Designing a minibinder against ribosomal protein bS6

The target is small ribosomal subunit protein bS6 from Cyanophyceae.

Target sequence: MTVALKPFYETMYILRPDLGEELTQQAIEKFKTTLGDLGGEEIQVLNRGRRRLAYPIRKFSDGIYIQLNYYGGSNTVTAFERAMRLSEDVMRYLTIAQEPPEPIPGAEPLDIATPE

Starting binder sequence: GKKYEFSVRAEYEDEEEEEDIKALLALLAFLSLGTEDVELEVFEDEDGDIWLRAIMKRKLSKKEVEKVKERFRRVFKGYPGVKLFFSYREVESQ

Backbone model:
């Protein structure tokens, strides 16, 4: 029996660096909650930290990088990216579709079936 | 020590896509090449093409390089007017 795999996504977003610790954490929690409300499942939040930008954005030279790994549909992604686009705290974002990580055991082949 | 350069040059036609291209190049490099000991730069050349240049201490295998290239190509399928040109090479430190 084969269980159908839901699409798996990585979203990286960059927060402006001048929010301060409290507002940064509030933004991270807000976007996690928003993603869940829009249909994101098994959401993993990775704080990649404050990092130098590859190019200046709004005259900032660094930003706070947050990665979200989750399952969802393309409608989830579209709605979530709109929420990020409307936020003044988010400087950049990118979502890519990925093969889901293999639970246990063994590694998956690199030949993936892109969810559509 | 030795350093290694992964670079991408993007030719594009639609000026409204410029900021998207810069963001995509930067974020893709960050996600694909990691965050430790990697210097990333995005810049525009004299012809108006947008470059991503990644300098790292870690050597990538041939298979790793091709996997990174394919990730860039996959994302840029959404931007059919953009052409990508890749390079990977050892560069002199200092």
């Amino acid at each position: 029996m084969t269980v159908a795999l839901k699409p798996f996504y990585e979203t990286m977003y960059i927060l402006r660096p001048d929010l301060g610790e409290e507002l940064t954490q509030q933004a991270i929690e807000k976007f996690k909650t928003t993603l869940g409300d829009l249909g994101g499942e098994e959401i993993q939040v990775l704080n990649r930290g404050r990092r130098r930008l590859a190019y200046p954005i709004r005259k900032f030279s660094d930003g706070i990088y947050i990665q979200l790994n989750y399952y969802g549909g393309s409608n989830t992604v579209t709605a979530f990216e709109r929420a990020m686009r409307l936020s003044e705290d988010v400087m950049r974002y990118l979502t890519i579709a990925q093969e889901p990580p293999e639970p246990i055991p063994g590694a998956e082949p690199l030949d993936i079936a892109t969810p559509e | 020590g030795k350093k290694y350069e992964f670079s991408v040059r993007a030719e594009y036609e639609d000026e409204e896509e410029e900021e998207d291209i810069k963001a995509l190049l930067a974020l893709l490099a960050f996600l694909s090449l990691g965050t430790e000991d990697v210097e990333l730069e995005v810049f525009e050349d004299e012809d108006g093409d947008i470059w991503l240049r990644a300098i790292m201490k870690r050597k990538l295998s041939k298979k790793e390089v091709e996997k990174v290239k394919e990730r860039f190509r996959r994302v840029f399928k959404g931007y059919p007017g953009v052409k990508l040109f890749f390079s990977y090479r050892e560069v002199e430190s200092q």

All structures and effects on binding described here are computed predictions, not measurements.

Mutant 1. The starting binder is the first working design. Its Glu19, in helix 1, hydrogen-bonds to target Tyr55 and forms a salt bridge with target Arg92. What does methionine in place of Glu19 do? Result: Predicted binding is reduced, and the complex cannot be modelled reliably. Losing the charge pairing may contribute, though perhaps only when no neighbour takes it over.

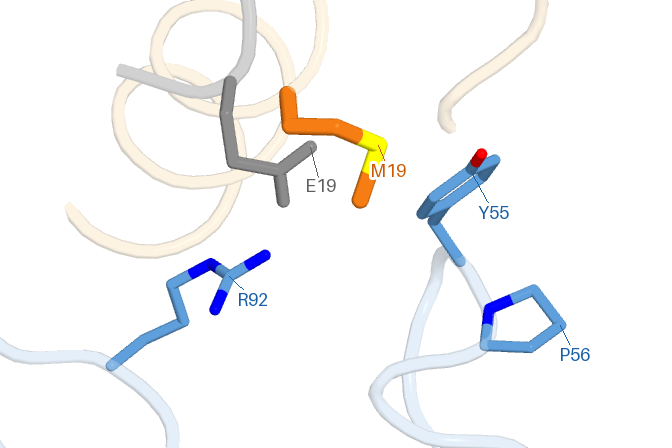
Methionine in place of binder Glu19 near target Tyr55, Pro56 and Arg92, with the old side chain gray, the new one orange and target residues blue. In every panel, a dashed line is a polar contact in that particular model; some don't hold up in repeat predictions, and the text doesn't count them.

Mutant 2. On binder helix 1, Ala23 contacts target Tyr55 and Arg92, Ala26 contacts Tyr55, Leu28 contacts Leu94, and Phe30 contacts Met12, Arg48, Arg51 and Tyr65. What follows from isoleucine in place of Ala23, valine in place of Ala26, phenylalanine in place of Leu28 and threonine in place of Phe30? Result: The mutant scores far below the working design, with no dependable placement. Crowding at the small positions and loss of the Phe30 ring are plausible causes, but cannot be separated.

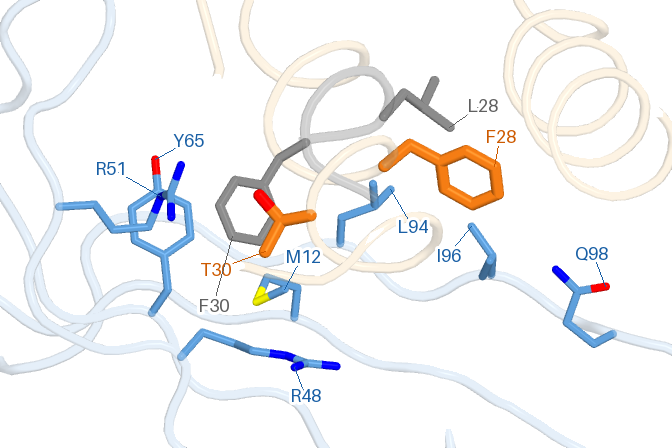
Threonine in place of binder Phe30 and phenylalanine in place of Leu28, with target residues including Met12, Arg51, Tyr65 and Leu94.

Mutant 3. Binder Leu28 rests against target Leu94, while Glu39, in strand 2, has no lasting contact. How does the binder fare with phenylalanine in place of Leu28 and glutamine in place of Glu39? Result: Predicted binding is greatly reduced, and the binder's position is uncertain. Suspicion falls on the bulky ring at 28, shared with mutant 2, although it is never tested alone.

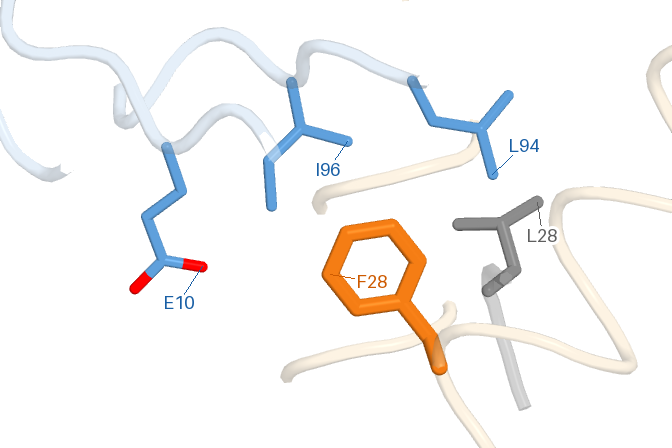
Phenylalanine in place of binder Leu28, beside target Glu10, Leu94 and Ile96.

Mutant 4. Binder Lys22 lies against target Tyr55, Phe30 covers the patch around Met12 and Tyr65, Leu40 grazes Leu53 and Ala54, and Arg71, in helix 2, meets Ile96. What about tryptophan in place of both Lys22 and Phe30, tyrosine in place of Leu40 and leucine in place of Arg71? Result: This combination scores far below the working design and yields no trustworthy complex. The added aromatic bulk may be too much, but no single substitution can be blamed.

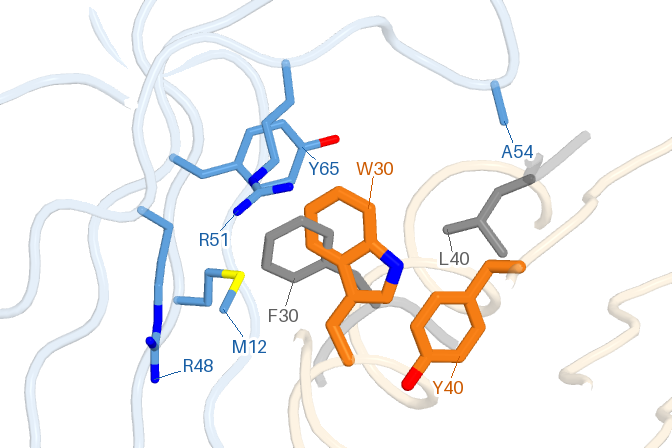
Tryptophan in place of binder Phe30 and tyrosine in place of Leu40, with target Met12, Arg48, Arg51, Ala54 and Tyr65.

Mutant 5. Binder Lys22 touches target Tyr55, whereas Lys67, in helix 2, makes no regular contact. What happens with glycine in place of Lys22 and histidine in place of Lys67? Result: Predicted binding is essentially unchanged, and the working design stays. The binder shifts, leaving Gly22 just brushing target Ala54 and His67 free. Binder Glu18 gains contact with Tyr55, Asp20 with Arg92 and Leu27 with Met12, perhaps offsetting contacts lost by Ala26, Phe30 and Val42.

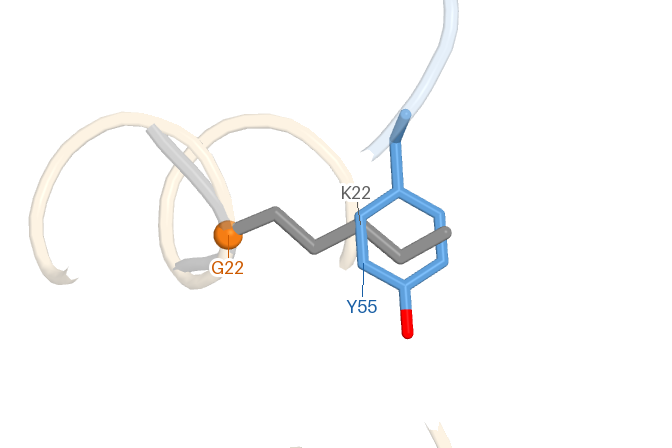
Glycine in place of binder Lys22 near target Tyr55, with the old binder overlaid on the new pose.

Mutant 6. Binder Glu19 makes polar contacts with target Tyr55 and Arg92. What is the effect of proline in place of Glu19? Result: The mutant scores about level with the working design and is not kept. Pro19 has no stable contact, but binder Asp20 now forms a salt bridge with target Arg92. That replacement may explain why proline is tolerated where methionine is not.

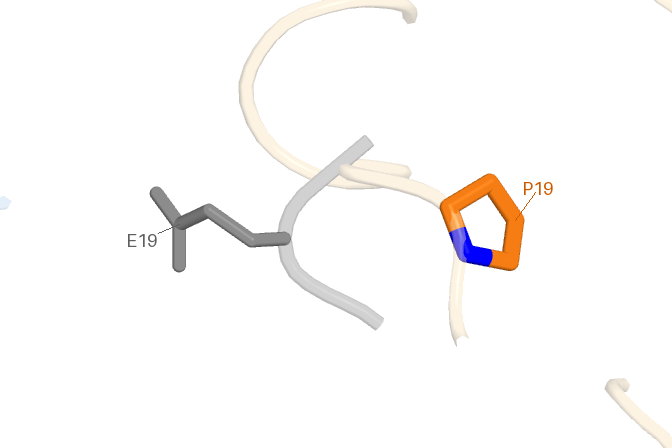
Proline in place of binder Glu19, with the old binder overlaid on the new pose and no target residue near enough to draw.

Mutant 7. Binder Glu41, in strand 2, only grazes target Ala54. What does serine in place of Glu41 do? Result: There is no real change in predicted binding, and glutamate stays. Serine grazes Ala54 too, suggesting that neither length nor charge matters much here.

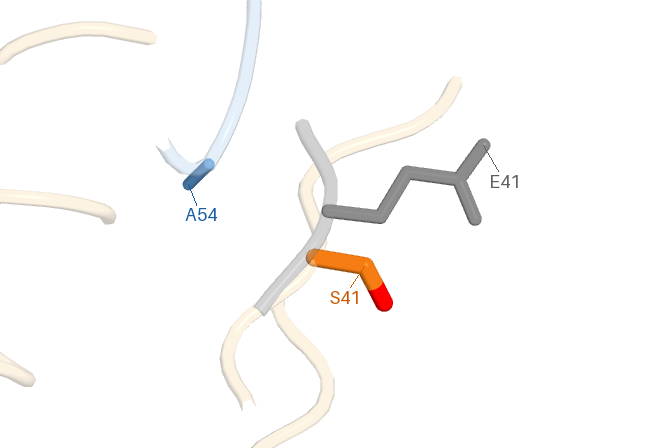
Serine in place of binder Glu41, next to target Ala54.

Mutant 8. Binder Leu31, in helix 1, sits against target Met12 and Ile96. How does glutamate in place of Leu31 fare? Result: Predicted binding is reduced, and no reliable arrangement emerges. Burying a charge against these nonpolar residues is probably costly, and target Glu10 nearby may repel it.

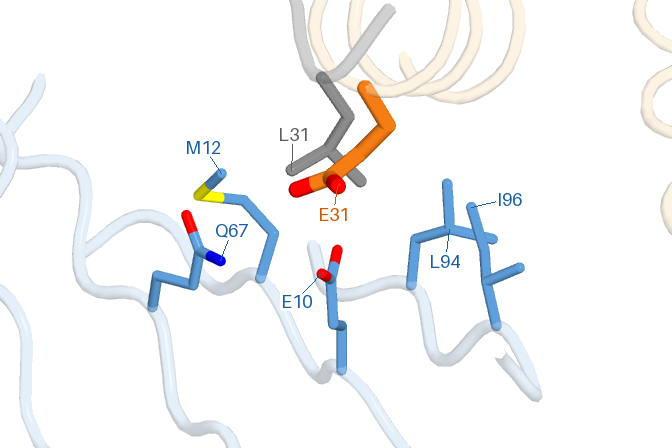
Glutamate in place of binder Leu31, with target Glu10, Met12, Gln67, Leu94 and Ile96.

Mutant 9. Binder Lys22 leans on target Tyr55, and Arg74, in helix 2, lightly touches Ala97. What comes of arginine in place of Lys22 and tyrosine in place of Arg74? Result: Predicted binding is about the same, so neither is adopted. Both new residues repeat the old contacts. Arginine, long and positive like lysine, presumably serves equally well against the Tyr55 ring.

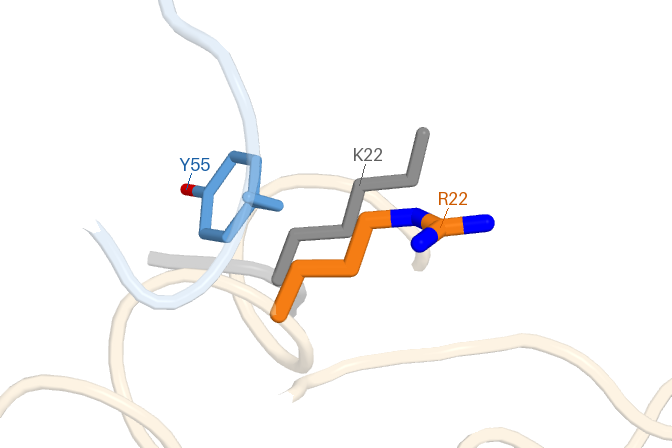
Arginine in place of binder Lys22, beside target Tyr55.

Mutant 10. Binder Ala26 meets target Tyr55, and Phe30 spans Met12, Arg48, Arg51 and Tyr65. What happens with leucine in place of Ala26 and isoleucine in place of Phe30? Result: The mutant scores below the working design, and its docking is unresolved. Leucine may crowd Tyr55, or isoleucine may be a poor substitute for a flat ring.

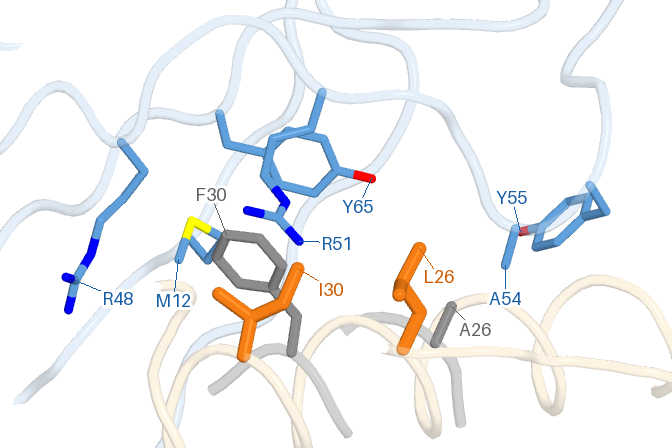
Isoleucine in place of binder Phe30 and leucine in place of Ala26, with target residues including Met12, Arg51, Tyr55 and Tyr65.

Mutant 11. Binder Leu31 contacts target Met12 and Ile96, while Thr35, in a loop, lies against Arg51 and hydrogen-bonds to it. What follows from methionine in place of Leu31 and isoleucine in place of Thr35? Result: Predicted binding is greatly improved, and this becomes the working design. Met31 reaches target Glu10 and Leu94 as well as Met12 and Ile96. Ile35 gives up the side-chain hydrogen bond, keeps the backbone one and rests against Arg48 and Arg51, while binder Leu27 gains Met12. Broader nonpolar packing probably explains the gain, which belongs to the pair.

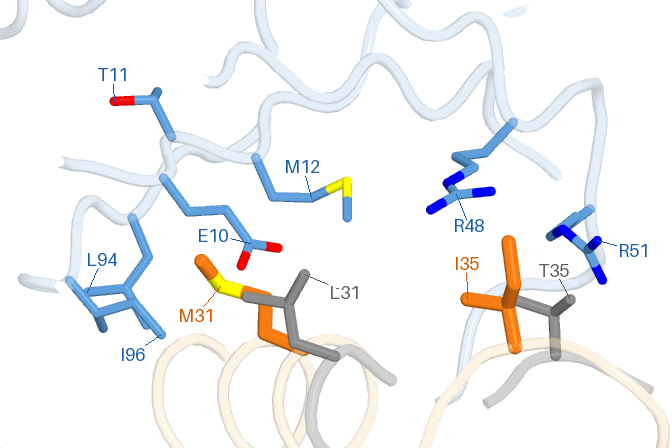
Methionine in place of binder Leu31 and isoleucine in place of Thr35, with target residues including Glu10, Met12, Arg48, Arg51, Leu94 and Ile96.

Mutant 12. Binder Lys22 still lies against target Tyr55. What does methionine in place of Lys22 do? Result: Predicted binding is reduced. The binder moves, and Met22 finds no lasting partner. Binder Asp20 and Leu24 gain contacts, but Ala23 and Ala26 lose their hold on target Tyr55, and Leu27 leaves Ile14. The contacts do not explain why this shift is costly when the one in mutant 5 is not.

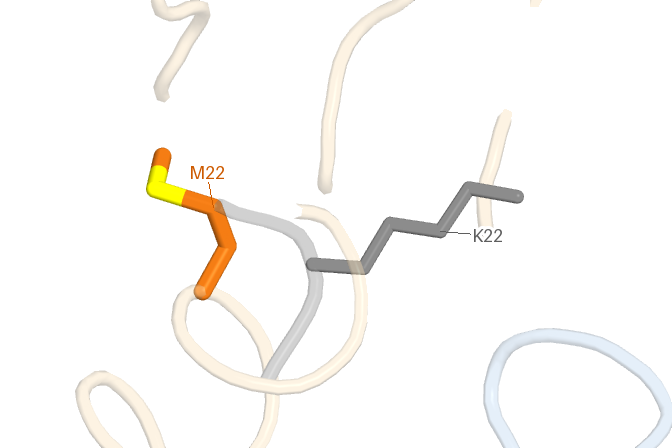
Methionine in place of binder Lys22, with the old binder overlaid on the new pose and no target residue within drawing range.

Mutant 13. Binder Phe30 now touches target Met12, Arg51 and Tyr65. What is the effect of tryptophan in place of Phe30? Result: It scores below the working design. Trp30 lies against Tyr65 and hydrogen-bonds to it, but loses Met12 and Arg51. The larger ring apparently fits this site less well, despite the new bond.

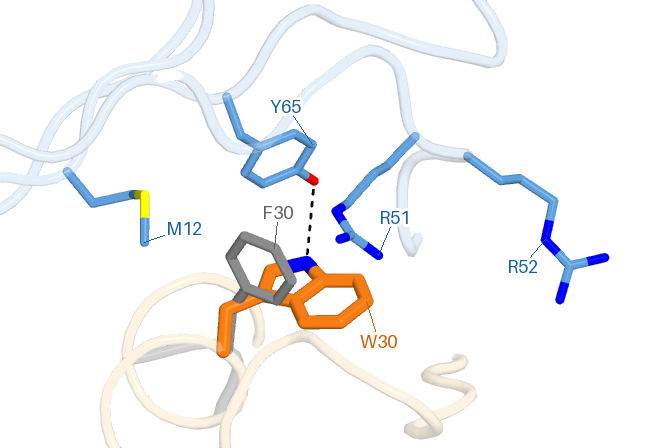
Tryptophan in place of binder Phe30, with target Met12, Arg51, Arg52 and Tyr65.

Mutant 14. Binder Arg71 rests on target Ile96. How does leucine in place of Arg71 fare? Result: Predicted binding is improved, and the substitution is carried forward. Leu71 keeps the Ile96 contact, binder Glu19 settles against target Tyr55, and binder Arg74 hydrogen-bonds to the backbone of target Ala97. Nonpolar packing against isoleucine suits leucine, though the gain may come from those other adjustments.

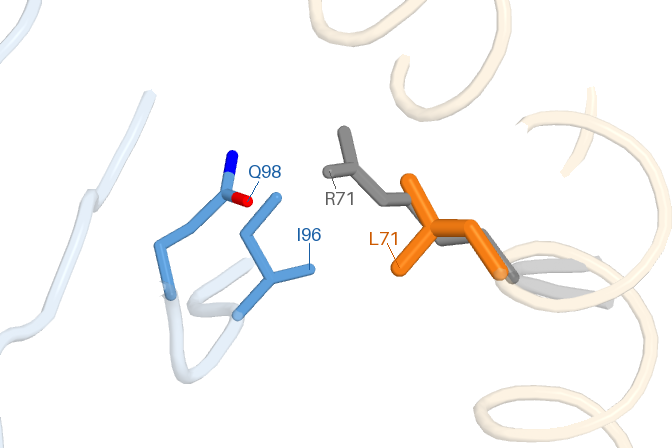
Leucine in place of binder Arg71, near target Ile96 and Gln98.

Mutant 15. Binder Ala26 contacts target Tyr55, and Phe30 contacts Met12, Arg51 and Tyr65. What about valine in place of Ala26 and leucine in place of Phe30? Result: The pair scores below the working design. The binder adopts a different pose, in which neither new residue holds onto the target. As in mutant 10, added bulk at 26 or the missing ring at 30 could be responsible.

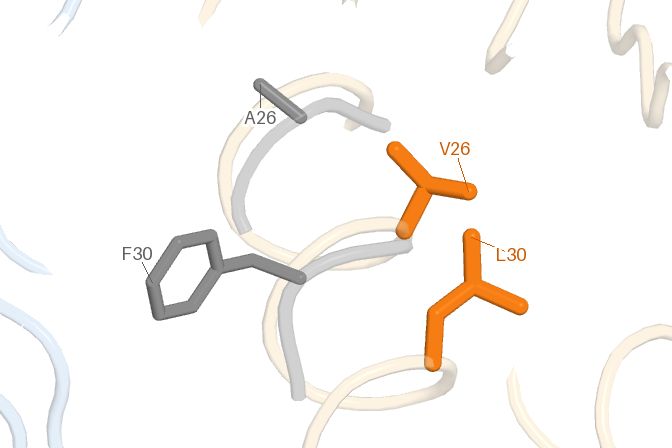
Leucine in place of binder Phe30 and valine in place of Ala26, with the old binder overlaid on the new pose and no target residue close enough to show.

Mutant 16. Binder Leu40, in strand 2, makes only glancing contact with target Ala54. What happens with proline in place of Leu40? Result: The mutant scores above the working design and replaces it. Pro40 sits firmly against Ala54. Binder Ile35 gains target Met12 and Tyr65, and binder Glu36 forms a salt bridge with target Arg51, which Phe30 no longer touches. Proline's rigid backbone may help position the preceding loop.

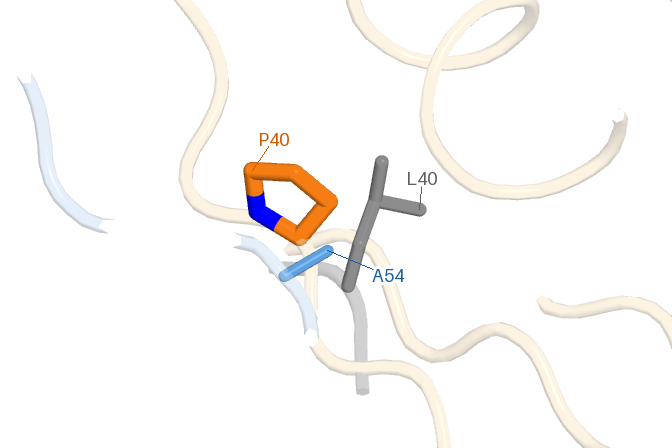
Proline in place of binder Leu40, beside target Ala54.

Mutant 17. Binder Leu24, in helix 1, contacts target Leu94, and Leu71 contacts Ile96. Binder Glu44, in strand 2, and Arg74 currently have no stable partners. What comes of alanine in place of Leu24, arginine in place of both Glu44 and Leu71, and lysine in place of Arg74? Result: Predicted binding is improved, and all four are kept, reversing mutant 14. Ala24 just brushes Leu94, while Arg44 and Lys74 remain free. The restored Arg71 touches Ile96 and now hydrogen-bonds to target Gln98. That bond may help, but the gain cannot be assigned to one substitution.

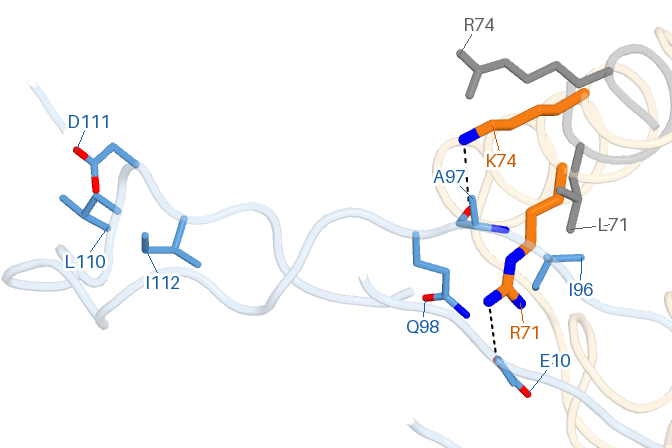
Arginine in place of binder Leu71 and lysine in place of Arg74, with target residues including Glu10, Ile96, Ala97 and Gln98.

Mutant 18. Binder Lys63, in helix 2, has no consistent target contact. What does leucine in place of Lys63 do? Result: Predicted binding is practically unchanged, and lysine stays. Leucine finds no partner either, so the position appears to lie outside the interface.

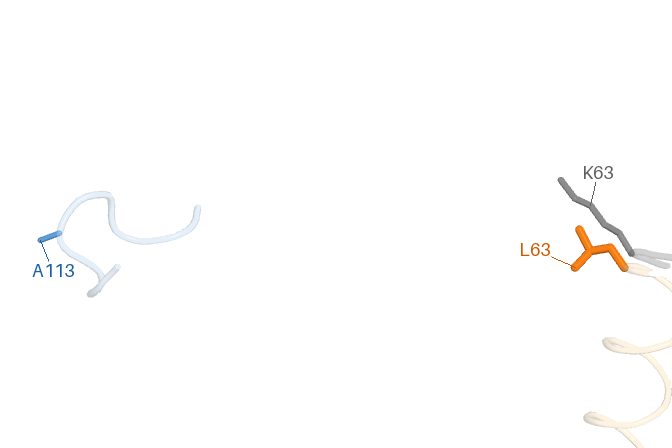
Leucine in place of binder Lys63, near target Ala113.

Mutant 19. Binder Ser61, in a loop, makes no lasting contact with the target. How does leucine in place of Ser61 fare? Result: The mutant scores about the same as the working design and is set aside. Leu61 also stays unengaged, presumably having no settled target surface to cover.

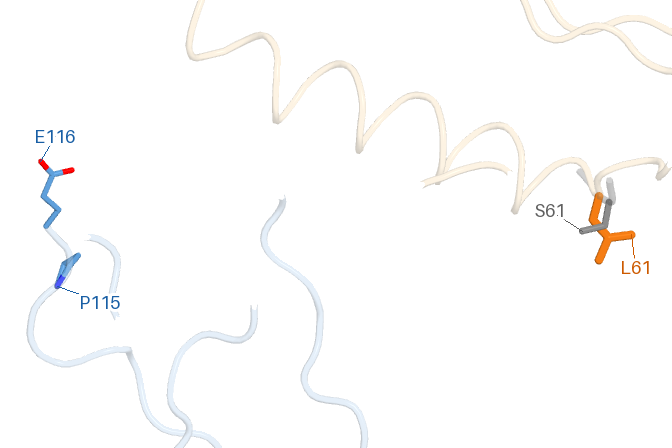
Leucine in place of binder Ser61, near target Pro115 and Glu116.

The best design overall is mutant 17, which scores far above the start and has a confidently predicted interface. It differs from the starting binder by Ala24, Met31, Ile35, Pro40, Arg44 and Lys74.

Final binder sequence: GKKYEFSVRAEYEDEEEEEDIKAALALLAFMSLGIEDVEPEVFRDEDGDIWLRAIMKRKLSKKEVEKVKERFRKVFKGYPGVKLFFSYREVESQ

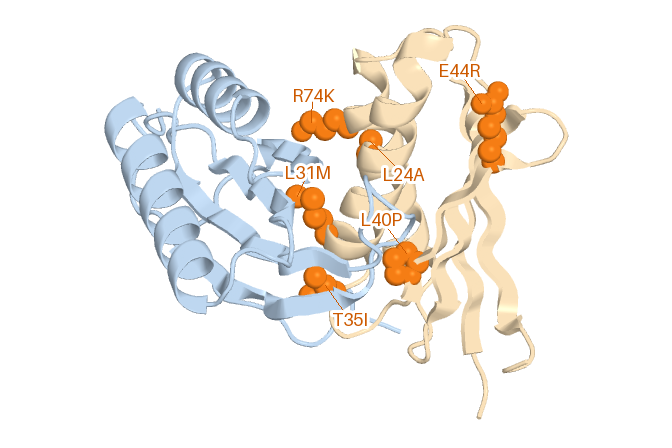
The whole final complex, with the target pale blue, the binder pale orange and side chains that differ from the start as orange spheres.

The predictions favor a nonpolar helix face laid across the target's strands. Binder Leu27, Leu28 and Met31 together cover target Met12, Ile14, Leu94 and Ile96, while Phe30 and Ile35 meet Tyr65. Flexible methionine at 31, paired with isoleucine at 35, gives the largest predicted gain.

At the target's Ala54 and Tyr55 loop, the favored binder has small alanines at 23 and 26, lysine or arginine at 22, proline at 40, and a backbone hydrogen bond from Val42. Polar contacts border the interface: binder Glu19 and Glu36 pair with target Arg92 and Arg51, and binder Arg71 reaches Gln98 across Ile96, where leucine also serves.

The predictions disfavor glutamate at binder position 31, methionine at 19 or 22, and tryptophan at 30. Smaller residues at 30, larger ones at 23 or 26, and phenylalanine at 28 also look unfavorable, though each is seen only in combination. The substitutions tried at 41, 61 and 63 make little difference to predicted binding.